User: What is the target, and where does the binder sit?

Model: It is an NAD(P)-binding domain-containing protein from Micromonosporaceae, possibly just one domain of it. A 65-residue minibinder lies across a site made of loops and short stretches of helix.

User: Here are the sequences.

Target: MRLAVIGAAGRIGSRIVTEARGRGHEVTSVVRTGGDADHVVVADVFDPSAVAAAVAGADVVVNAAGHAAQLDDAGFYVRAARSVVAALRTLDPPPRLIVVGGFGSLRDPAGGQYADRPGLPVQAAPEIVGQRDALTYYRDVEDLYWTYVSPPPGGIAPGERTGTFQLARDTIGDREVSSTLVSMEDYAIAVVDEAVHARHPHACVVVMG

Starting binder: DRPYELMEEIVEAYNRGDDEEMERLKDELAEELEREYGLDEDDVRDWFENYDDPKIVFGYIRILI

The predicted pose of the binder on its target:
């Protein structure tokens, strides 16, 4: 199949590209800067016309756009989400959308979201709150097929590609907070599996290692 | 990468109840995070004080590095 990966030069995006190509899929890498190369397109994620041109003809678009965590810009993820959605709405048929998300929207049995927990480091808040707010936005999007893929609350890190992980929906108990992290490599497997199988329309799923 | 290795070692110390080793490793992690990523050591230590389970803090750290 044909995938377009926005944020393909990032740590998670590059592993999604590697995984999809390793399975024999065609992958367009959409990057913010750089030169022309085979299957690489430069586009500003905040320019819907550029995004639409960059992902035209893809079966699946992966939004892995992110920013440096030290930038105090909690609005980044919602603005990127609005731009990507606007772009996909101009395509006929619109591709399916998979979003590389964050764990801030996940809930424990007490019903609180991780983005609202006391003690949230101010340095991490733009990423955690911004990604939670982006999911809130996607939940209002009814005319596109989208899936939001969250890392677990223990986080995501470079590691081994094992193929061993579990998927769950968006409620996680306090015990789940102490669960193992997921590797970026296994997270990429889960993203490409969703691209192939289309199992979770209009849902947040968490990948746990 | 040493910060990722330290986080794994802290989990191991936590699971076996080795509080002395766990606290030593947290101190080393705070020093490494400041050296490699510019995170304030005192902030990192304060984050650990908020939780009995250090894995909660690791999700925040992994976002920042």
């Amino acid at each position: 199949m044909r995938l377009a990966v926005i944020g393909a030069a990032g740590r998670i995006g590059s592993r999604i590209v590697t995984e999809a190509r390793g399975r024999g899929h065609e992958v367009t890498s959409v990057v913010r800067t750089g030169g022309d190369a085979d299957h690489v397109v430069v586009a500003d994620v905040f320019d819907p016309s550029a995004v639409a041109a960059a992902v035209a003809g893809a079966d699946v678009v992966v939004n892995a756009a992110g920013h440096a965590a030290q930038l105090d810009d909690a609005g980044f993820y919602v603005r990127a989400a609005r731009s990507v959605v606007a772009a996909l709405r101009t395509l006929d048929p619109p591709p399916r959308l998979i979003v590389v998300g964050g764990f801030g929207s996940l809930r424990d049995p007490a019903g609180g979201q991780y983005a609202d927990r006391p003690g949230l480091p101010v340095q991490a808040a733009p990423e955690i709150v911004g990604q939670r707010d982006a999911l809130t936005y996607y939940r209002d999007v009814e005319d596109l097929y989208w899936t939001y893929v969250s890392p677990p609350p223990g986080g995501i890190a470079p590691g081994e590609r094992t193929g061993t992980f579990q998927l769950a929906r968006d409620t996680i108990g306090d015990r789940e907070v102490s669960s193992t992290l997921v590797s970026m490599e296994d997270y990429a497997i889960a993203v490409v599996d969703e691209a192939v199988h289309a199992r979770h329309p209009h849902a947040c799923v968490v990948v746990m290692g | 990468d040493r910060p990722y290795e330290l986080m794994e070692e802290i989990v191991e110390a936590y699971n076996r109840g080795d509080d002395e080793e766990m606290e030593r490793l947290k101190d080393e992690l705070a020093e490494e995070l400041e050296r490699e990523y510019g995170l304030d050591e005192d902030d990192v230590r304060d984050w650990f004080e908020n939780y009995d389970d250090p894995k909660i803090v690791f999700g925040y750290i992994r976002i920042l590095i």

How do they meet?

Model: The binder's fourth helix supplies most of the interface, with Y60, I63 and L64 against a largely nonpolar target patch around F103, P121, A124 and I128. Binder Y4, D43 and R62 hydrogen-bond to target R11, Q123 and the G154 backbone, respectively. All structures and outcomes here are model predictions, untested by experiment. Substitutions are always in the binder, and each mutant is compared with the baseline, the best design so far.

User: What happens with Y51I and L64N?

Model: The mutant ranks far lower, with no reliable pose. Isoleucine cannot make loop residue Y51's hydrogen bond to the target's P118 backbone, and polar asparagine may suit target Q123 and A124 less than leucine does. Either could be responsible.

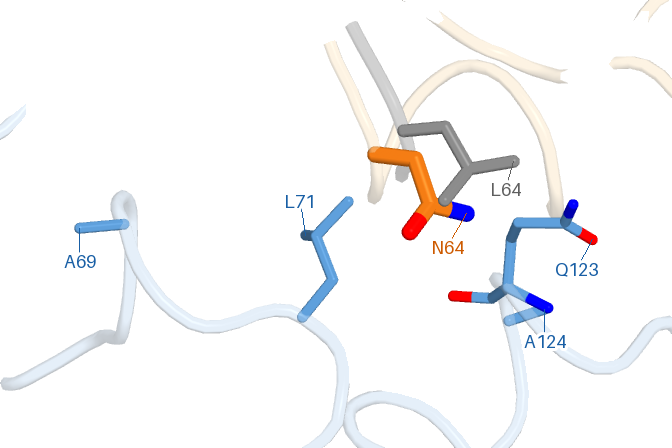
L64N near target A69, Q123 and A124, with the old side chain gray, the new one orange and target residues blue. Dashes in these pictures mark polar contacts in a single prediction; a bond that most other predictions lack is treated as absent in the text.

User: And D43W with F58Q?

Model: This pair is predicted to bind worse. In helix 3, tryptophan rests against target Q123 where aspartate hydrogen-bonded, while position 58 loses its faint contact with target G154. Binder W47 picks up a bond to Q123, but R62 loses its bond to target G154 and I63 leaves target I128, so the disturbance spreads.

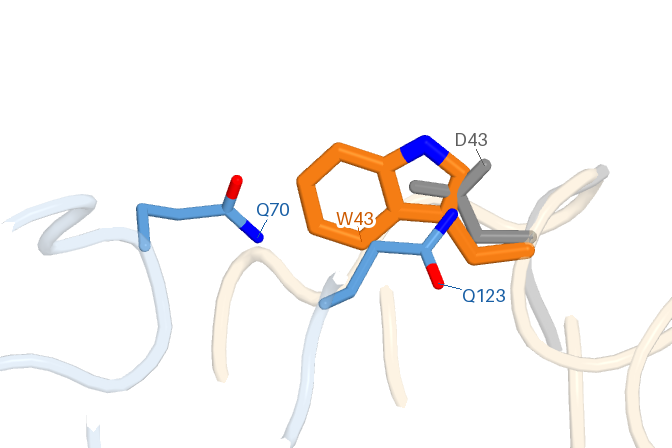
D43W beside target Q70 and Q123, with the old binder laid onto the new pose.

User: What about D53V and Y60S?

Model: They come out behind in the prediction, and the pose is uncertain. D53 only grazes target S178, whereas Y60 lies against target F103, L120, P121 and I128. Small, polar serine probably cannot cover that surface, though its effect is not isolated.

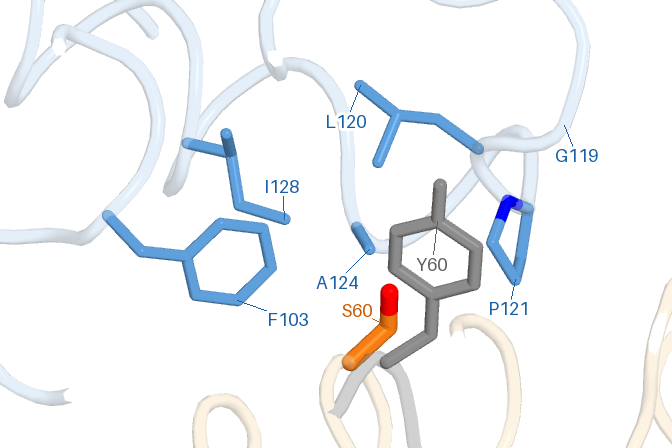
Y60S amid target F103, L120, P121 and I128.

User: K55H with L64V?

Model: That is a predicted loss, with no dependable pose. In helix 4, K55 leans on target S178 and L64 on target Q123 and A124. Both replacements are shorter and might not reach as well.

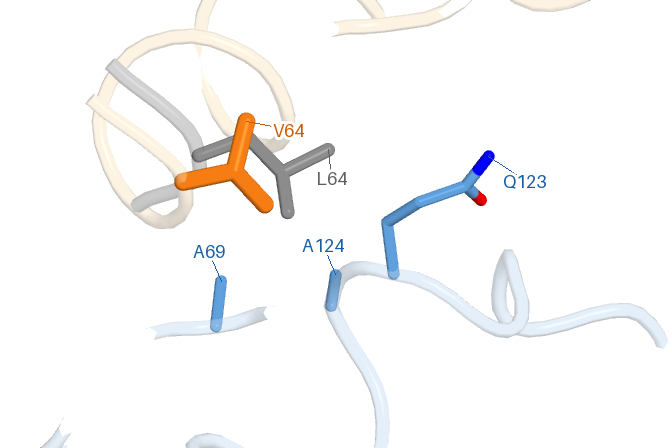
L64V near target A69, Q123 and A124.

User: How do Y51H and D53L fare?

Model: They rank about level with the baseline. Histidine trades tyrosine's bond to the target's P118 backbone for one to G119, and L53 has no lasting target contact. This binder loop appears to tolerate some change.

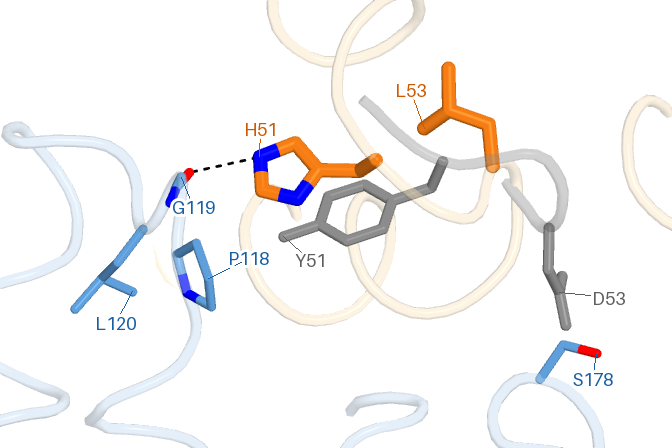
Y51H and D53L with target P118, G119, L120 and S178.

User: What do Y14F and I63V do?

Model: The mutant ranks higher and becomes the baseline. Position 14, in helix 1, stays off the target, and the smaller V63 keeps isoleucine's contacts with target F103, E127 and I128. Binder Y51 even loses its hydrogen bond, so the contacts do not explain the gain.

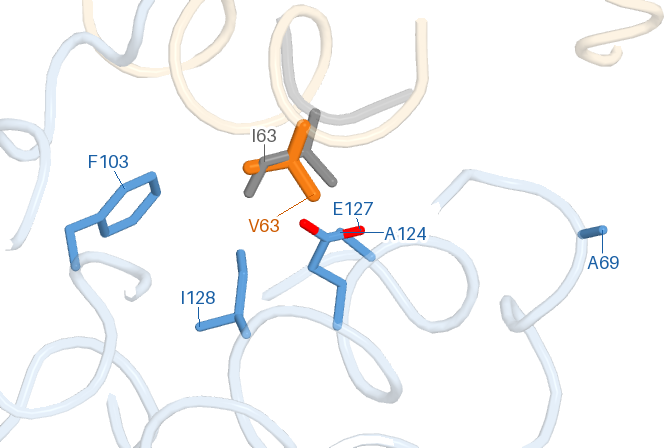
I63V among target F103, E127 and I128.

User: From there, K55L and G59W?

Model: These are predicted to bind much worse, and no clear pose emerges. K55 only brushes target S179 in this baseline. G59, in helix 4, sits by target F103 and P153 through G155, where tryptophan plausibly has no room.

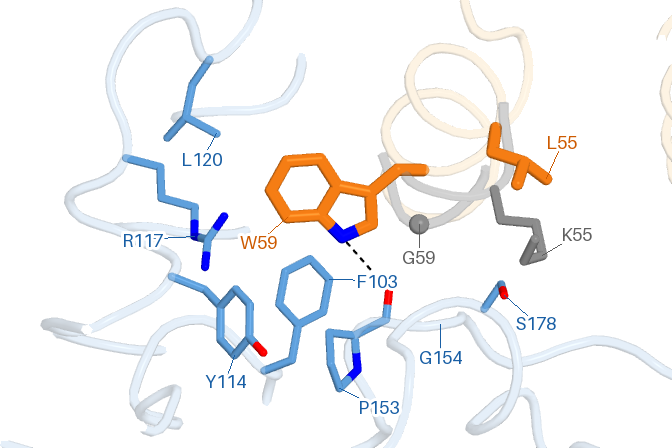
G59W and K55L near target F103, P153, G154 and S178.

User: Y4L together with V63Y?

Model: The pair is far inferior by the score, without a trustworthy pose. In helix 1, Y4 bonds to target R11 and lies on target A157 and P158, and leucine lacks its hydroxyl. Tyrosine at 63 may also overfill a space that accepts valine or isoleucine.

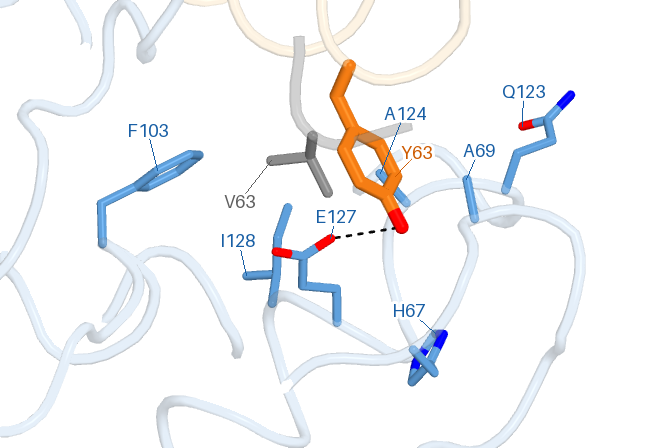
V63Y among target F103, A124, E127 and I128.

User: How about Y60F and L64F?

Model: The result is a large predicted loss, with the binder's placement unresolved. Position 60, against target L120, P121 and I128, sheds only a hydroxyl, while 64 gains a ring that could crowd target Q123 and A124. Their effects cannot be separated.

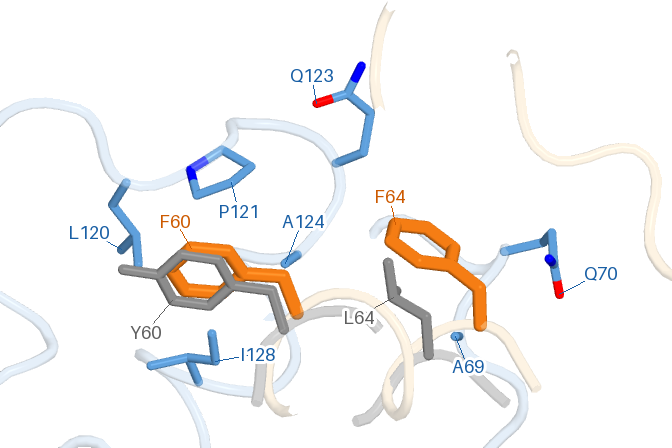
Y60F and L64F near target L120, P121, Q123, A124 and I128.

User: And G59E with L64K?

Model: This mutant comes out far behind in the prediction, also lacking a credible pose. It puts charges where glycine adjoins target F103 and leucine covers target A124. Burying either charge would probably be costly.

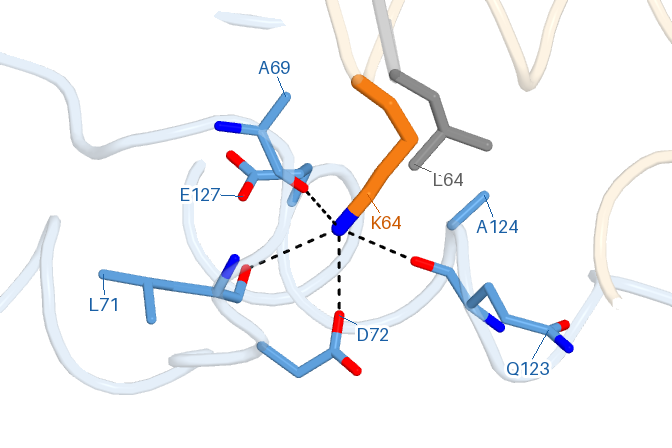
L64K near target Q123, A124 and E127.

User: What does K55G do alone?

Model: The ranking is essentially unchanged. Lysine's light contact with target S179 gives way to light contacts with V177 and S178. Binder Y60 regains target F103 and Y51 its backbone bond, but binder D53 nears the like-charged target E176. The lysine seems dispensable, though the substitution is not kept.

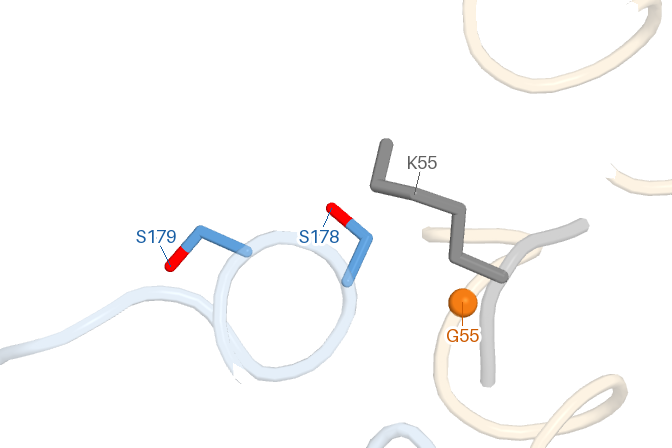
K55G beside target S178 and S179.

User: And Y51E alone?

Model: It is predicted to bind better and is carried forward. Tyrosine only skims target P118 and G119, whereas glutamate forms a salt bridge with target R117. Binder I56 also settles against R117 and Y60 against target G119, although W47 leaves target Q123. The charge pairing is the likeliest reason for the gain.

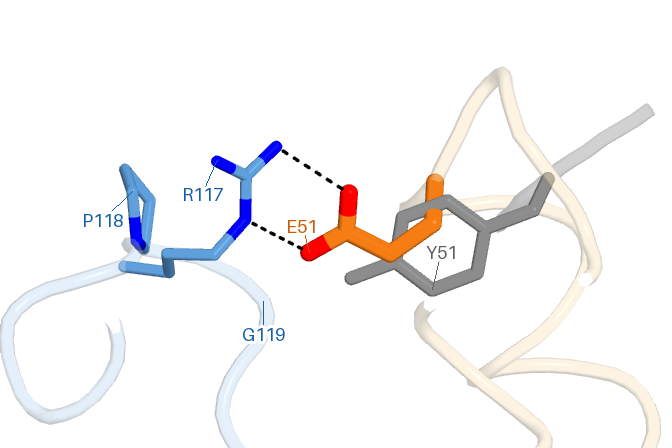
Y51E with target R117, P118 and G119.

User: What about R62F?

Model: It comes out about even in the prediction, so R62 stays. Arginine bonds to the target's G154 backbone and lies along G155 and L181. Phenylalanine instead contacts target R11, I156 and M184, and bonds to R11 through its own backbone. The new contacts apparently make up for the old.

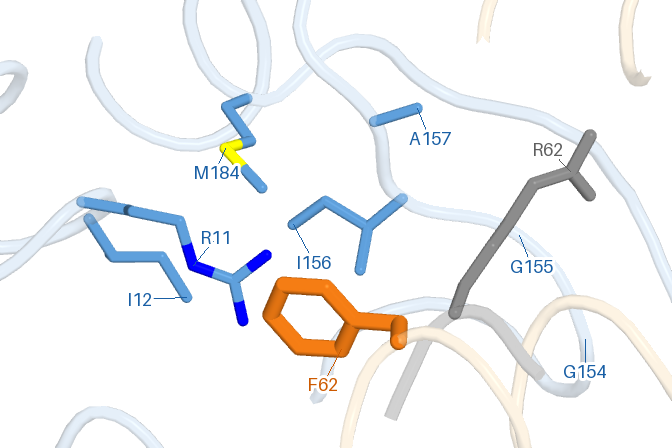
R62F among target R11, G154, I156 and M184.

User: How does K55G do when paired with E31R?

Model: The mutant is superior by the score and becomes the baseline. Position 31, in helix 2, has no regular target contact either way. Glycine replaces lysine's packing on target S178 with a light approach to P153, G154, V177 and S178, and binder Y60 takes over target F103 from V63. K55G alone is neutral on an earlier baseline, so the gain could come from E31R or from the new combination.

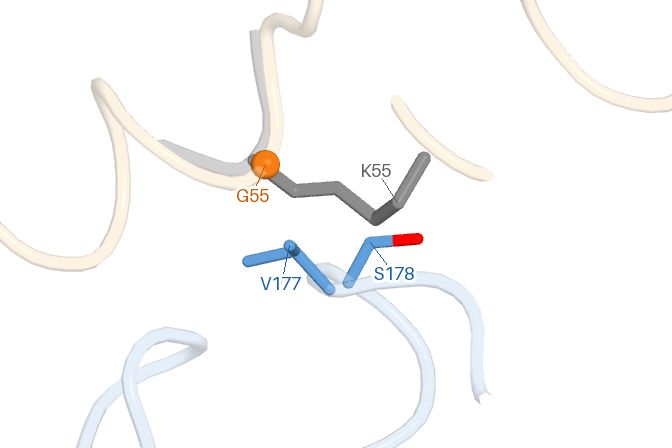
K55G beside target V177 and S178.

User: Y37F and D43K?

Model: Together they rank lower. Position 37, in helix 2, gives up a marginal contact with target Q70, and lysine hardly reaches target Q123, to which aspartate hydrogen-bonds. Losing that bond is a plausible cause, since the D43W mutant also lacks it and falls behind.

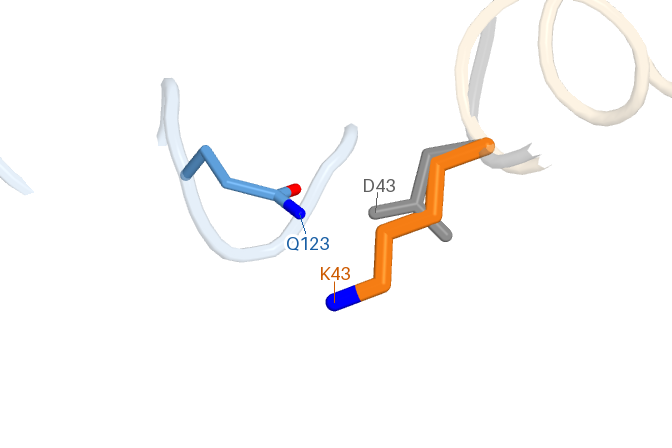
D43K facing target Q123.

User: What does D1S change?

Model: The predicted binding is much the same, and the baseline stands. Neither aspartate nor serine at the binder's N-terminus holds a contact with the target.

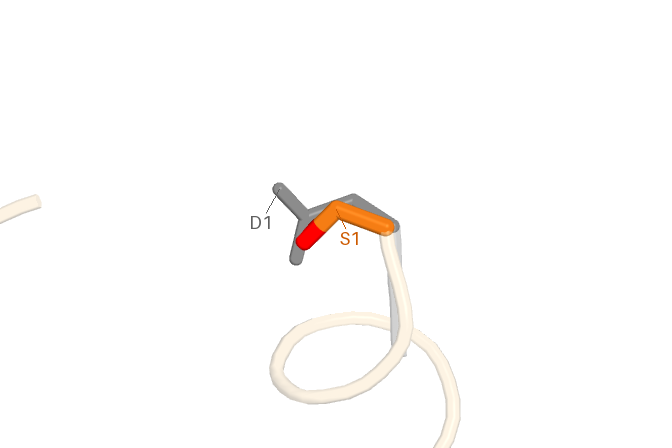
D1S, with no target residue close enough to be drawn.

User: And Y4D with I65D?

Model: They rank far lower. D4 forms salt bridges with target R11 and R15 and still touches P158, but loses tyrosine's contact with A157. At the C-terminus, position 65 moves from grazing target R11 to grazing G10, R32 and A68. The pose shifts, taking binder I56 off target R117 and V177, and Y60 off target G119. New salt bridges evidently need not offset lost packing.

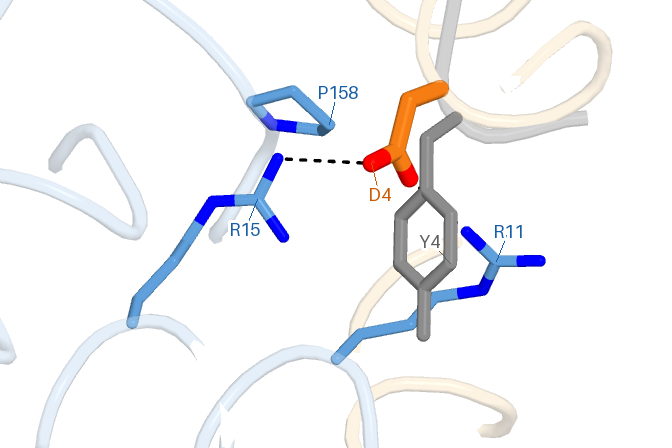
Y4D with target R11, R15 and P158, with the old binder laid onto the new pose.

User: Which design is best overall?

Model: The one carrying Y14F, E31R, Y51E, K55G and I63V. It ranks far higher than the start, and its interface is predicted with confidence.

Final binder: DRPYELMEEIVEAFNRGDDEEMERLKDELARELEREYGLDEDDVRDWFENEDDPGIVFGYIRVLI

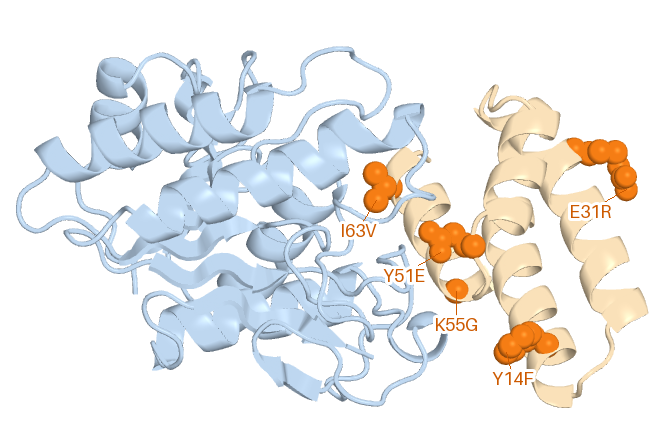
The whole final complex, target pale blue and binder pale orange, with side chains that differ from the start as orange spheres.

User: What does this target want from a binder?

Model: The predictions favor a closely fitted fourth helix: tyrosine at 60 on the target's F103, L120, P121 and I128 patch, a compact nonpolar residue at 63, leucine at 64 against target Q123 and A124, and glycine at 59. Binder I56 and W47 extend that packing, and position 55 needs no side chain.

Around this core, they favor glutamate at 51 for target R117, the only gain traced to a single substitution, along with aspartate at 43 for target Q123 and tyrosine at 4 for target R11, A157 and P158. Position 62 accepts arginine or phenylalanine.

They disfavor bulk or charge at 59, a large ring at 63, and replacing Y4, D43, Y60 or L64. Those warnings all come from paired substitutions, so the blame on any one position remains an inference.